# Designing a nanobody against ribosomal protein S14

The target is ribosomal protein S14 from Burkholderiaceae.

Target sequence, possibly a single domain: MNIRVLERLSDSTLALSWHDPTSFNYSEQVWSLCTARKRGTCALSGQAIRRGQPVYRPRRVGSSVPLNSGAMILALALTPCEEEAAVASD

Starting nanobody, numbered sequentially along the chain: QVQLQESGGGLVQAGGSLRLSCAASGSTSNFHIQGWYRQAPGKLRELVAAIDLLGNTYYADSVKGRFTISRDNAKNTVYLQMNSLKAEDTAVYYCNAMSLKNGKVSYYWGQGTQVTVSS

A model of the two together, with the target as the first chain:
Amino acid sequence: MNIRVLERLSDSTLALSWHDPTSFNYSEQVWSLCTARKRGTCALSGQAIRRGQPVYRPRRVGSSVPLNSGAMILALALTPCEEEAAVASD
Amino acid sequence: QVQLQESGGGLVQAGGSLRLSCAASGSTSNFHIQGWYRQAPGKLRELVAAIDLLGNTYYADSVKGRFTISRDNAKNTVYLQMNSLKAEDTAVYYCNAMSLKNGKVSYYWGQGTQVTVSS
């Protein structure tokens, strides 16, 4: 499993690549920030996720539900760094 | 209007300790993530430590075991205890907070506080 953040698209969305050698791949997939509605495991760090924690989840595209729609990544480790810091310090 | 104010920076000898504070004021709301970033001259700003509303923490590998983030909700203040300081910890440290409210995300940044570690 290989996940790479490609770029931050907005304050609440980012683009990443999802490579699962045993199943499917997304070369670029938009994920949206929300609060976790259920328990789970962070796809990036393996840390436990509890209800109410801020997470990124795959965004639905039109009527299509992504094959990894149940995946979550903890927002703790994906906070804005290079781009947002420059803009915020203005 | 939310404002974040860092304090506790300064000059310290290697091996020493400092505690940074980040006080939130104004129209504060429940923050979902609060954290500390740092930026050394000529480098990109990096995440140092973060804490979420449930008390879960994250630390950069370079500071694990030496730095501890904590929060006092009654005072709307987040702390970064920095022990066993090294020259490479020299940077401007920024407090950050994130909130999710009515489907909208907001990010808040402090002005930064200088930490200088001399050998």
């Amino acid at each position: 499993m290989n996940i790479r953040v490609l770029e931050r698209l907005s304050d609440s969305t980012l683009a990443l690549s999802w490579h699962d050698p045993t199943s499917f791949n997304y070369s670029e997939q938009v994920w949206s920030l929300c609060t976790a509605r259920k328990r789970g495991t962070c796809a990036l760090s393996g840390q436990a996720i509890r209800r109410g924690q801020p997470v990124y989840r795959p965004r639905r595209v039109g009527s299509s539900v992504p094959l990894n729609s149940g995946a979550m990544i903890l927002a703790l480790a994906l906070t804005p760094c290079e781009e947002e810091a420059a803009v915020a310090s203005d | 209007q939310v404002q974040l104010q860092e304090s506790g920076g300064g000059l310290v000898q290697a091996g020493g300790s400092l505690r940074l504070s980040c006080a939130a004021s104004g129209s504060t709301s429940n923050f979902h993530i609060q954290g500390w970033y740092r930026q050394a001259p000529g480098k990109l700003r990096e995440l140092v430590a973060a804490i979420d509303l449930l008390g879960n923490t994250y630390y950069a590998d370079s500071v694990k075991g030496r730095f501890t983030i904590s929060r006092d909700n009654a005072k709307n203040t987040v702390y970064l205890q920095m022990n066993s300081l090294k020259a490479e910890d020299t940077a401007v440290y920024y407090c950050n907070a994130m909130s999710l409210k009515n489907g909208k995300v907001s990010y808040y940044w402090g002005q930064g506080t200088q930490v200088t570690v001399s050998s």

Every gain, loss and neutral result described here, like every structure, is a computational estimate rather than a measurement.

## CDR2 and the target's helix

Q: What happens when the binder's CDR2 takes two replacements, L53N and Y58R?

A: This mutant is predicted to bind far better than the starting nanobody. Binder Y58 rests against L76 and A77 in a short target helix. R58 keeps those contacts and adds hydrogen bonds to the backbone of target L76, A77 and T79. Helix ends often expose carbonyl oxygens, which suit arginine's long, positively charged side chain.

At binder position 53, leucine only grazes target G52, whereas asparagine hydrogen-bonds to its backbone. Binder framework residue L47 also gains a backbone-to-backbone hydrogen bond with target C81. The replacements arrive together, so neither can take sole credit. Both are carried forward, and this mutant becomes the working design.

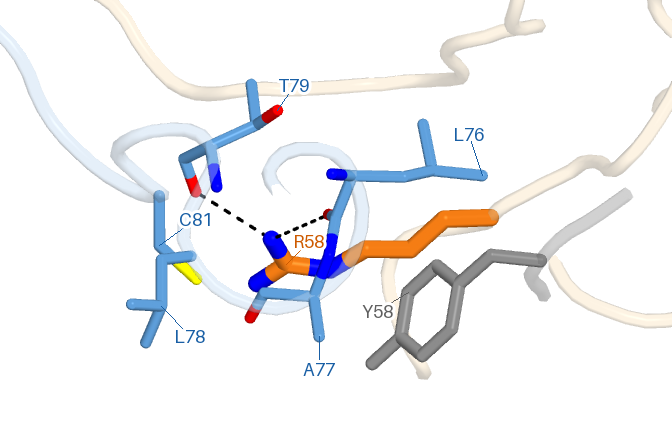
Y58R beside target residues L76 to T79 and C81, with the old side chain in gray, the new one in orange and the target's residues in blue. Only one of the repeated predictions is pictured each time, with dashes for its possible hydrogen bonds; only those that persist from model to model count as bonds in the text.

Q: How does R58Q, at the same CDR2 site, compare?

A: It is predicted to bind worse than the working design. Glutamine still touches target L76, but loses the contact with A77 and all of arginine's hydrogen bonds to the target backbone. It can donate hydrogen bonds too, but is shorter and uncharged, so reach or charge probably matters here. R58 stays.

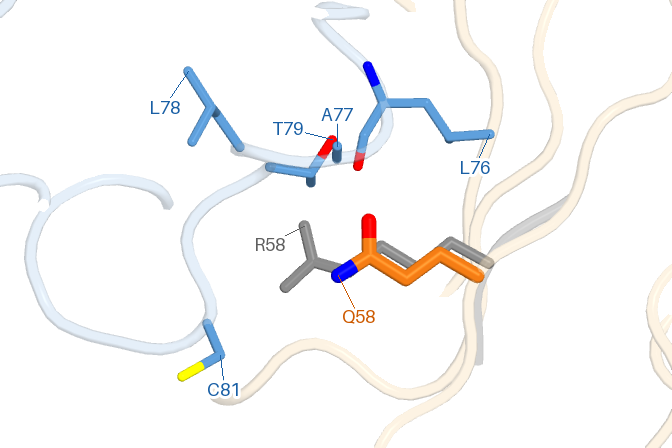
R58Q with target residues L76 to T79 and C81.

## The CDR3 and CDR2 sides of the interface

Q: What does V105L do in the binder's CDR3?

A: The replacement is predicted to be harmful. Valine sits against target S12 and L33, and the larger leucine reaches D11 as well. However, binder M98 loses its contact with target L33, and binder Y107 loses its hydrogen bond to the backbone of target D11. The extra bulk seems to disturb its neighbours, and V105 is kept.

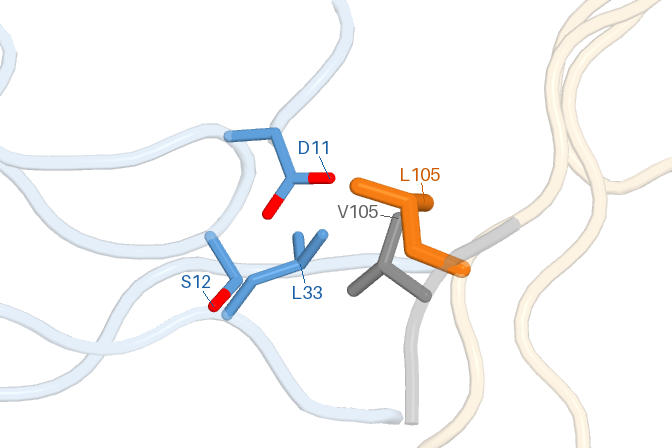
V105L with target residues D11, S12 and L33.

Q: What if CDR2 takes two tyrosines, N53Y and R58Y?

A: The mutant is predicted to bind far worse. Binder Y53 preserves the hydrogen bond to the backbone of target G52 and also lies against that residue. Binder Y58 still meets target L76 and A77, but makes none of arginine's hydrogen bonds.

The binder's framework loses ground too: L44 leaves target E82, and L47 loses its backbone bond with target C81. A new hydrogen bond from binder Y107 to target R8 does not compensate. These changes suggest position 58 as the main cause, though the pair cannot establish that. Neither replacement is kept.

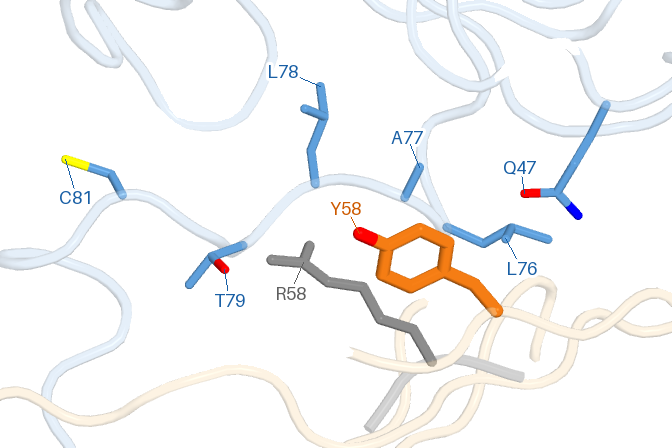
R58Y with target residues Q47, L76 to T79 and C81.

Q: How does the design respond to G103D in CDR3?

A: This one is predicted to be harmless, with no clear benefit. Neither glycine nor aspartate makes lasting contact with the target, so the added negative charge presumably has little to act on. The working design retains G103.

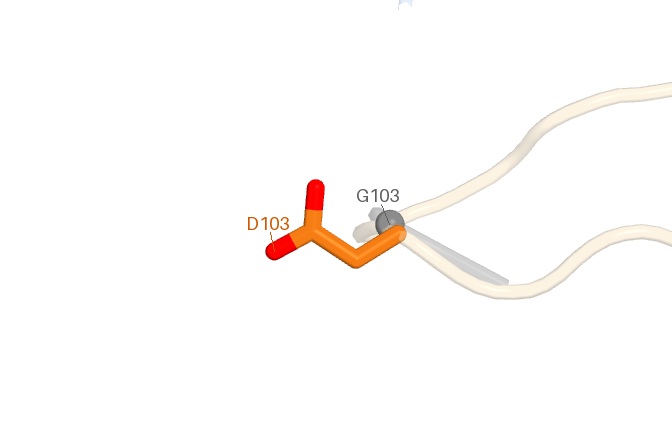
G103D, with no target residue near enough to be drawn.

Q: What comes of pairing R58Y in CDR2 with S99L in CDR3?

A: The pair is predicted to be very harmful and is dropped. Binder position 99 has no persistent target contact as either serine or leucine. Y58 again lies against target L76 and A77 without bonding to the backbone. Binder A50 gains a contact with target L76, but the links from binder L44 to target E82 and from binder L47 to target C81 disappear again. Similar losses in both R58Y mutants cast suspicion on the tyrosine, although S99L could contribute.

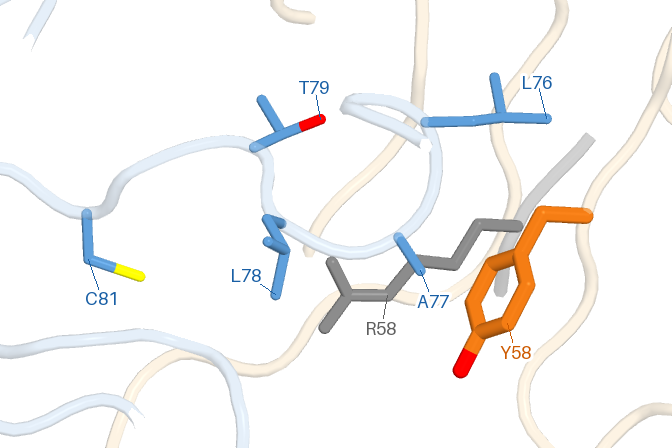
R58Y with target residues L76 to T79 and C81.

Q: What is the effect of T57K, next door in CDR2?

A: The mutant is predicted to bind about as well as the working design. Threonine only brushes target L76, and lysine does the same, with no new partner for its positive charge. T57 remains.

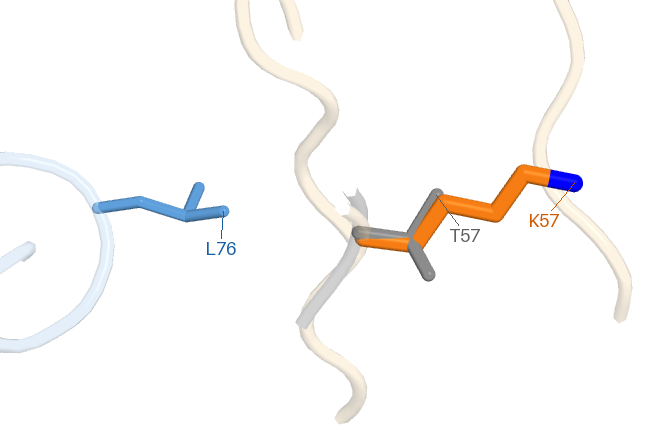
T57K beside target residue L76.

Q: How does D52P in CDR2 fare?

A: It is predicted to bind far worse. Binder D52 hydrogen-bonds to target Q53 and rests against target L76. The mutant cannot be placed reliably on the target, so its contacts are unknown. Proline lacks aspartate's hydrogen-bonding side chain and constrains the backbone, and either change might unsettle this loop. D52 is retained.

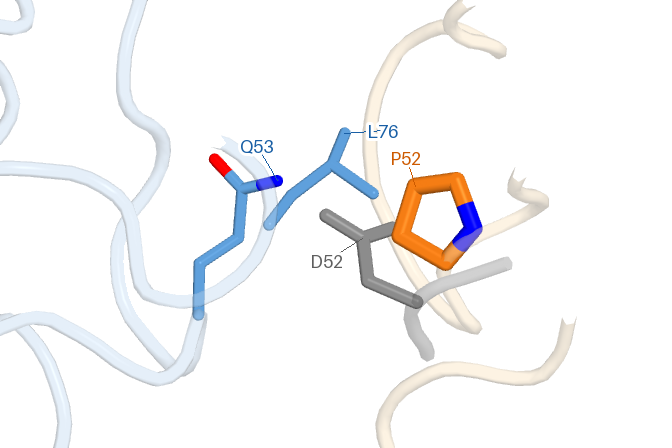
D52P with target residues Q53 and L76.

Q: What does Y107R change in CDR3?

A: Predicted binding is about the same. Arginine preserves tyrosine's hydrogen bond to the backbone of target D11, but no longer nestles against that residue, and it brings a positive charge close to target R8. The aromatic ring therefore looks dispensable, perhaps because the hydrogen bond survives. The working design keeps Y107.

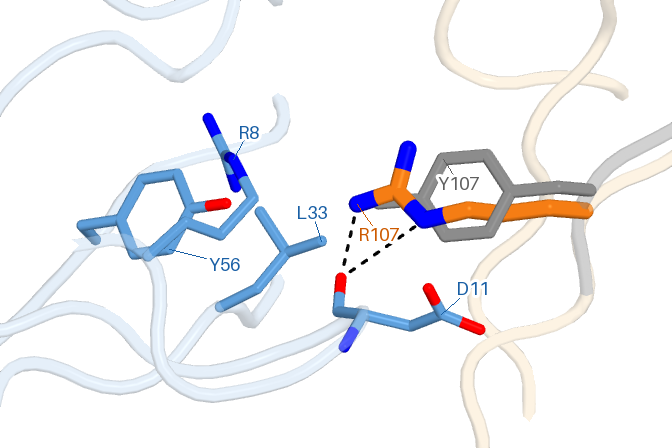
Y107R with target residues R8, D11, L33 and Y56.

Q: And T57V, back in CDR2?

A: The replacement is predicted to be harmless, but brings no gain and is not adopted. Valine resembles threonine in shape, with a methyl in place of the hydroxyl, and has the same glancing contact with target L76. Together with T57K, this suggests that the interface asks little of this side chain.

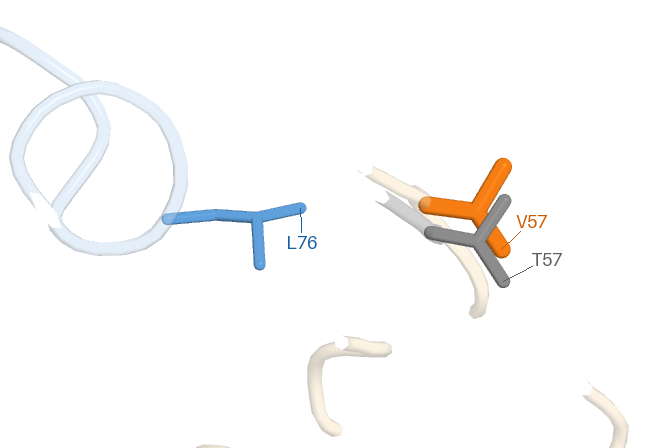
T57V beside target residue L76.

## Around target L76 and the L33 strand

Q: What happens with R58P in CDR2 and L100F in CDR3?

A: Together they are predicted to be very harmful. In the working design, R58 bonds to the end of the target helix, while binder L100 lies along the target strand at L33, C34 and T35. The mutant has no dependable modelled arrangement on the target. Proline cannot supply arginine's hydrogen bonds, and phenylalanine might crowd the strand, but their effects cannot be separated. Both are discarded.

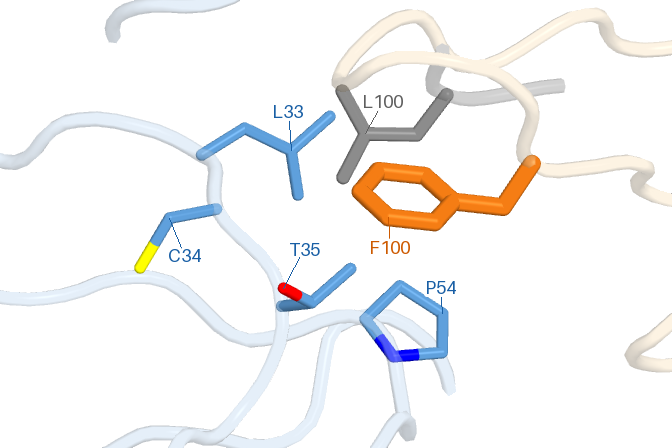
L100F with target residues L33, C34, T35 and P54.

Q: How do R58I and L100M do at those same positions?

A: This mutant is predicted to bind worse. Flexible, hydrophobic methionine covers the same target residues as leucine: L33, C34 and T35. Isoleucine keeps contact with target L76 and A77, but its side chain cannot form hydrogen bonds. That loss is the likelier explanation, and the working design is unchanged.

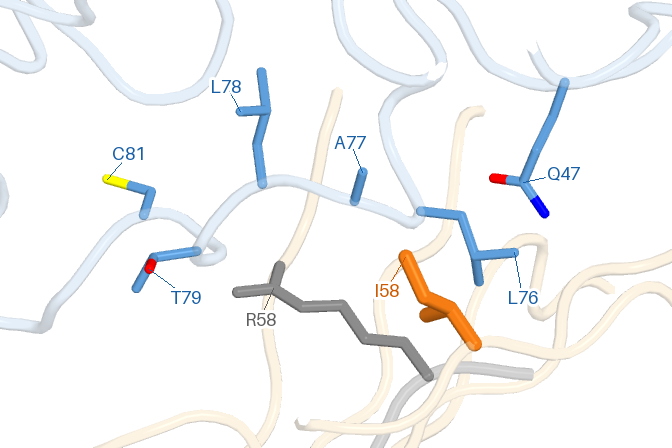
R58I with target residues Q47, L76 to T79 and C81.

Q: What does a larger side chain, A50L, do in CDR2?

A: It is predicted to be neutral. Alanine scarcely reaches target L76, whereas leucine settles against both L76 and T79. In exchange, binder L47 loses contact with target T79, and binder R58 loses its hydrogen bond to the backbone of target A77. The gains and losses may simply cancel, and A50 stays.

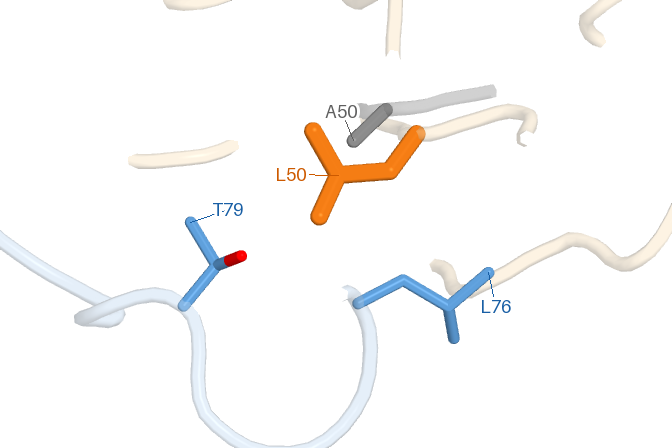
A50L with target residues L76 and T79.

Q: What about I33L in the binder's CDR1, together with R58H in CDR2?

A: The combination is predicted to be harmful. Binder I33 touches target P54, A75 and L76, while leucine, branched differently, misses P54. Histidine remains against target L76 and A77 but lacks the backbone hydrogen bonds of the longer arginine.

Binder L44, L47 and L100 also lose interactions with target E82, C81 and T35, respectively. Both replaced positions give something up, so either could be responsible, and neither change is carried forward.

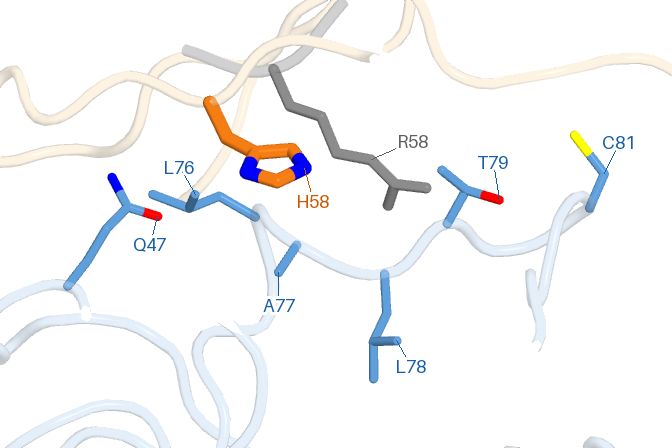
R58H with target residues Q47, L76 to T79 and C81.

## CDR2 and target residues R50 to P54

Q: What follows from N56A in CDR2?

A: The mutant is predicted to bind better. Asparagine and alanine both merely skim target Q53 and L76, so contacts at this position do not explain the gain. Elsewhere, binder D52 comes to rest against target Q53 and P54, and binder framework residue R45 meets target A86, while binder L100 loses target T35. A smaller side chain may let its neighbours settle more closely. N56A joins the working design.

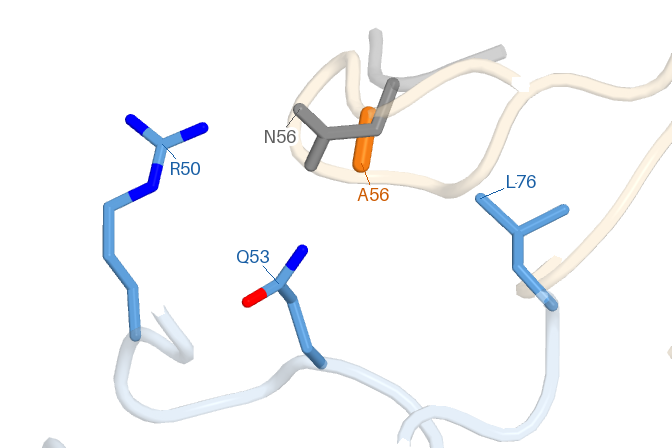
N56A with target residues R50, Q53 and L76.

Q: How do the adjacent CDR2 replacements N53K and L54V affect this working design?

A: They are predicted to be harmful. Binder N53 hydrogen-bonds to the backbone of target G52, whereas lysine only grazes that residue. V54 keeps leucine's contacts with target R50 and Q53, but the hydrogen bond from its backbone to R50 is gone. Binder L44 and R45 also lose contact with target E83 and A86, respectively.

The missing hydrogen bonds are a plausible cause, and lysine may be poorly suited to a target stretch carrying the positively charged R50 and R51. Neither replacement is tested alone, and neither is kept.

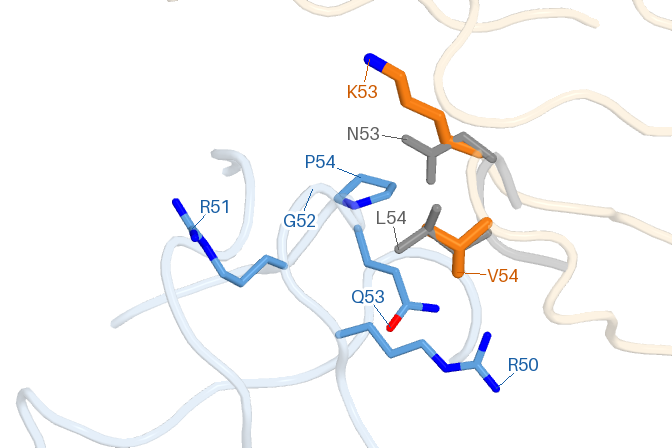
N53K and L54V with target residues R50 to P54.

## What the target wants from a binder

The best design overall carries L53N, N56A and Y58R. It is predicted to bind far better than the starting nanobody, with moderate confidence in the modelled interface.

Final sequence: QVQLQESGGGLVQAGGSLRLSCAASGSTSNFHIQGWYRQAPGKLRELVAAIDNLGATRYADSVKGRFTISRDNAKNTVYLQMNSLKAEDTAVYYCNAMSLKNGKVSYYWGQGTQVTVSS

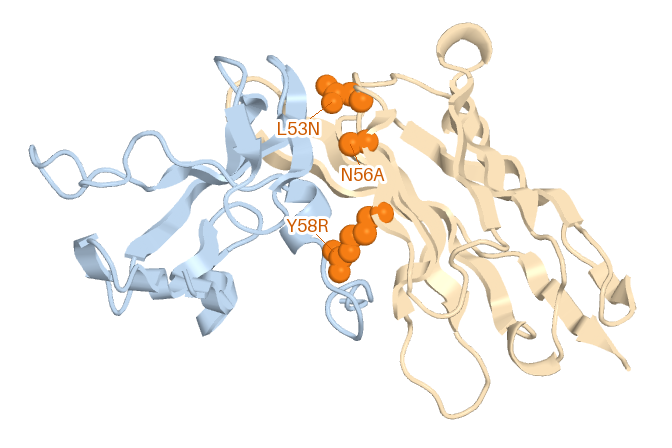
The whole final complex, with the target in pale blue, the binder in pale orange and the side chains that differ from the start as orange spheres.

The predictions favor a CDR2 that hydrogen-bonds to the target's backbone. The clearest preference is for arginine at binder position 58, which in the final design bonds to target L76 and T79. Every mutant that removes it is predicted to bind worse, although only R58Q tests it alone. Nearby, the favored design has D52 bonding to target Q53, a neutral, polar N53 bonding to target G52, L54 against target R50 and Q53, and a small alanine at position 56.

Hydrophobic side chains carry much of the remaining interface. Binder I33 meets target P54, A75 and L76, while binder M98, L100 and V105 gather around target L33. Binder position 107 hydrogen-bonds to target D11 as either tyrosine or arginine. In the framework, binder R45 and L47 pair backbone to backbone with target E83 and C81.

The replacements tried at binder positions 50, 57 and 103 make little predicted difference. The predictions argue against giving up R58, placing proline at 52, enlarging V105 to leucine, or combining lysine at 53 with valine at 54.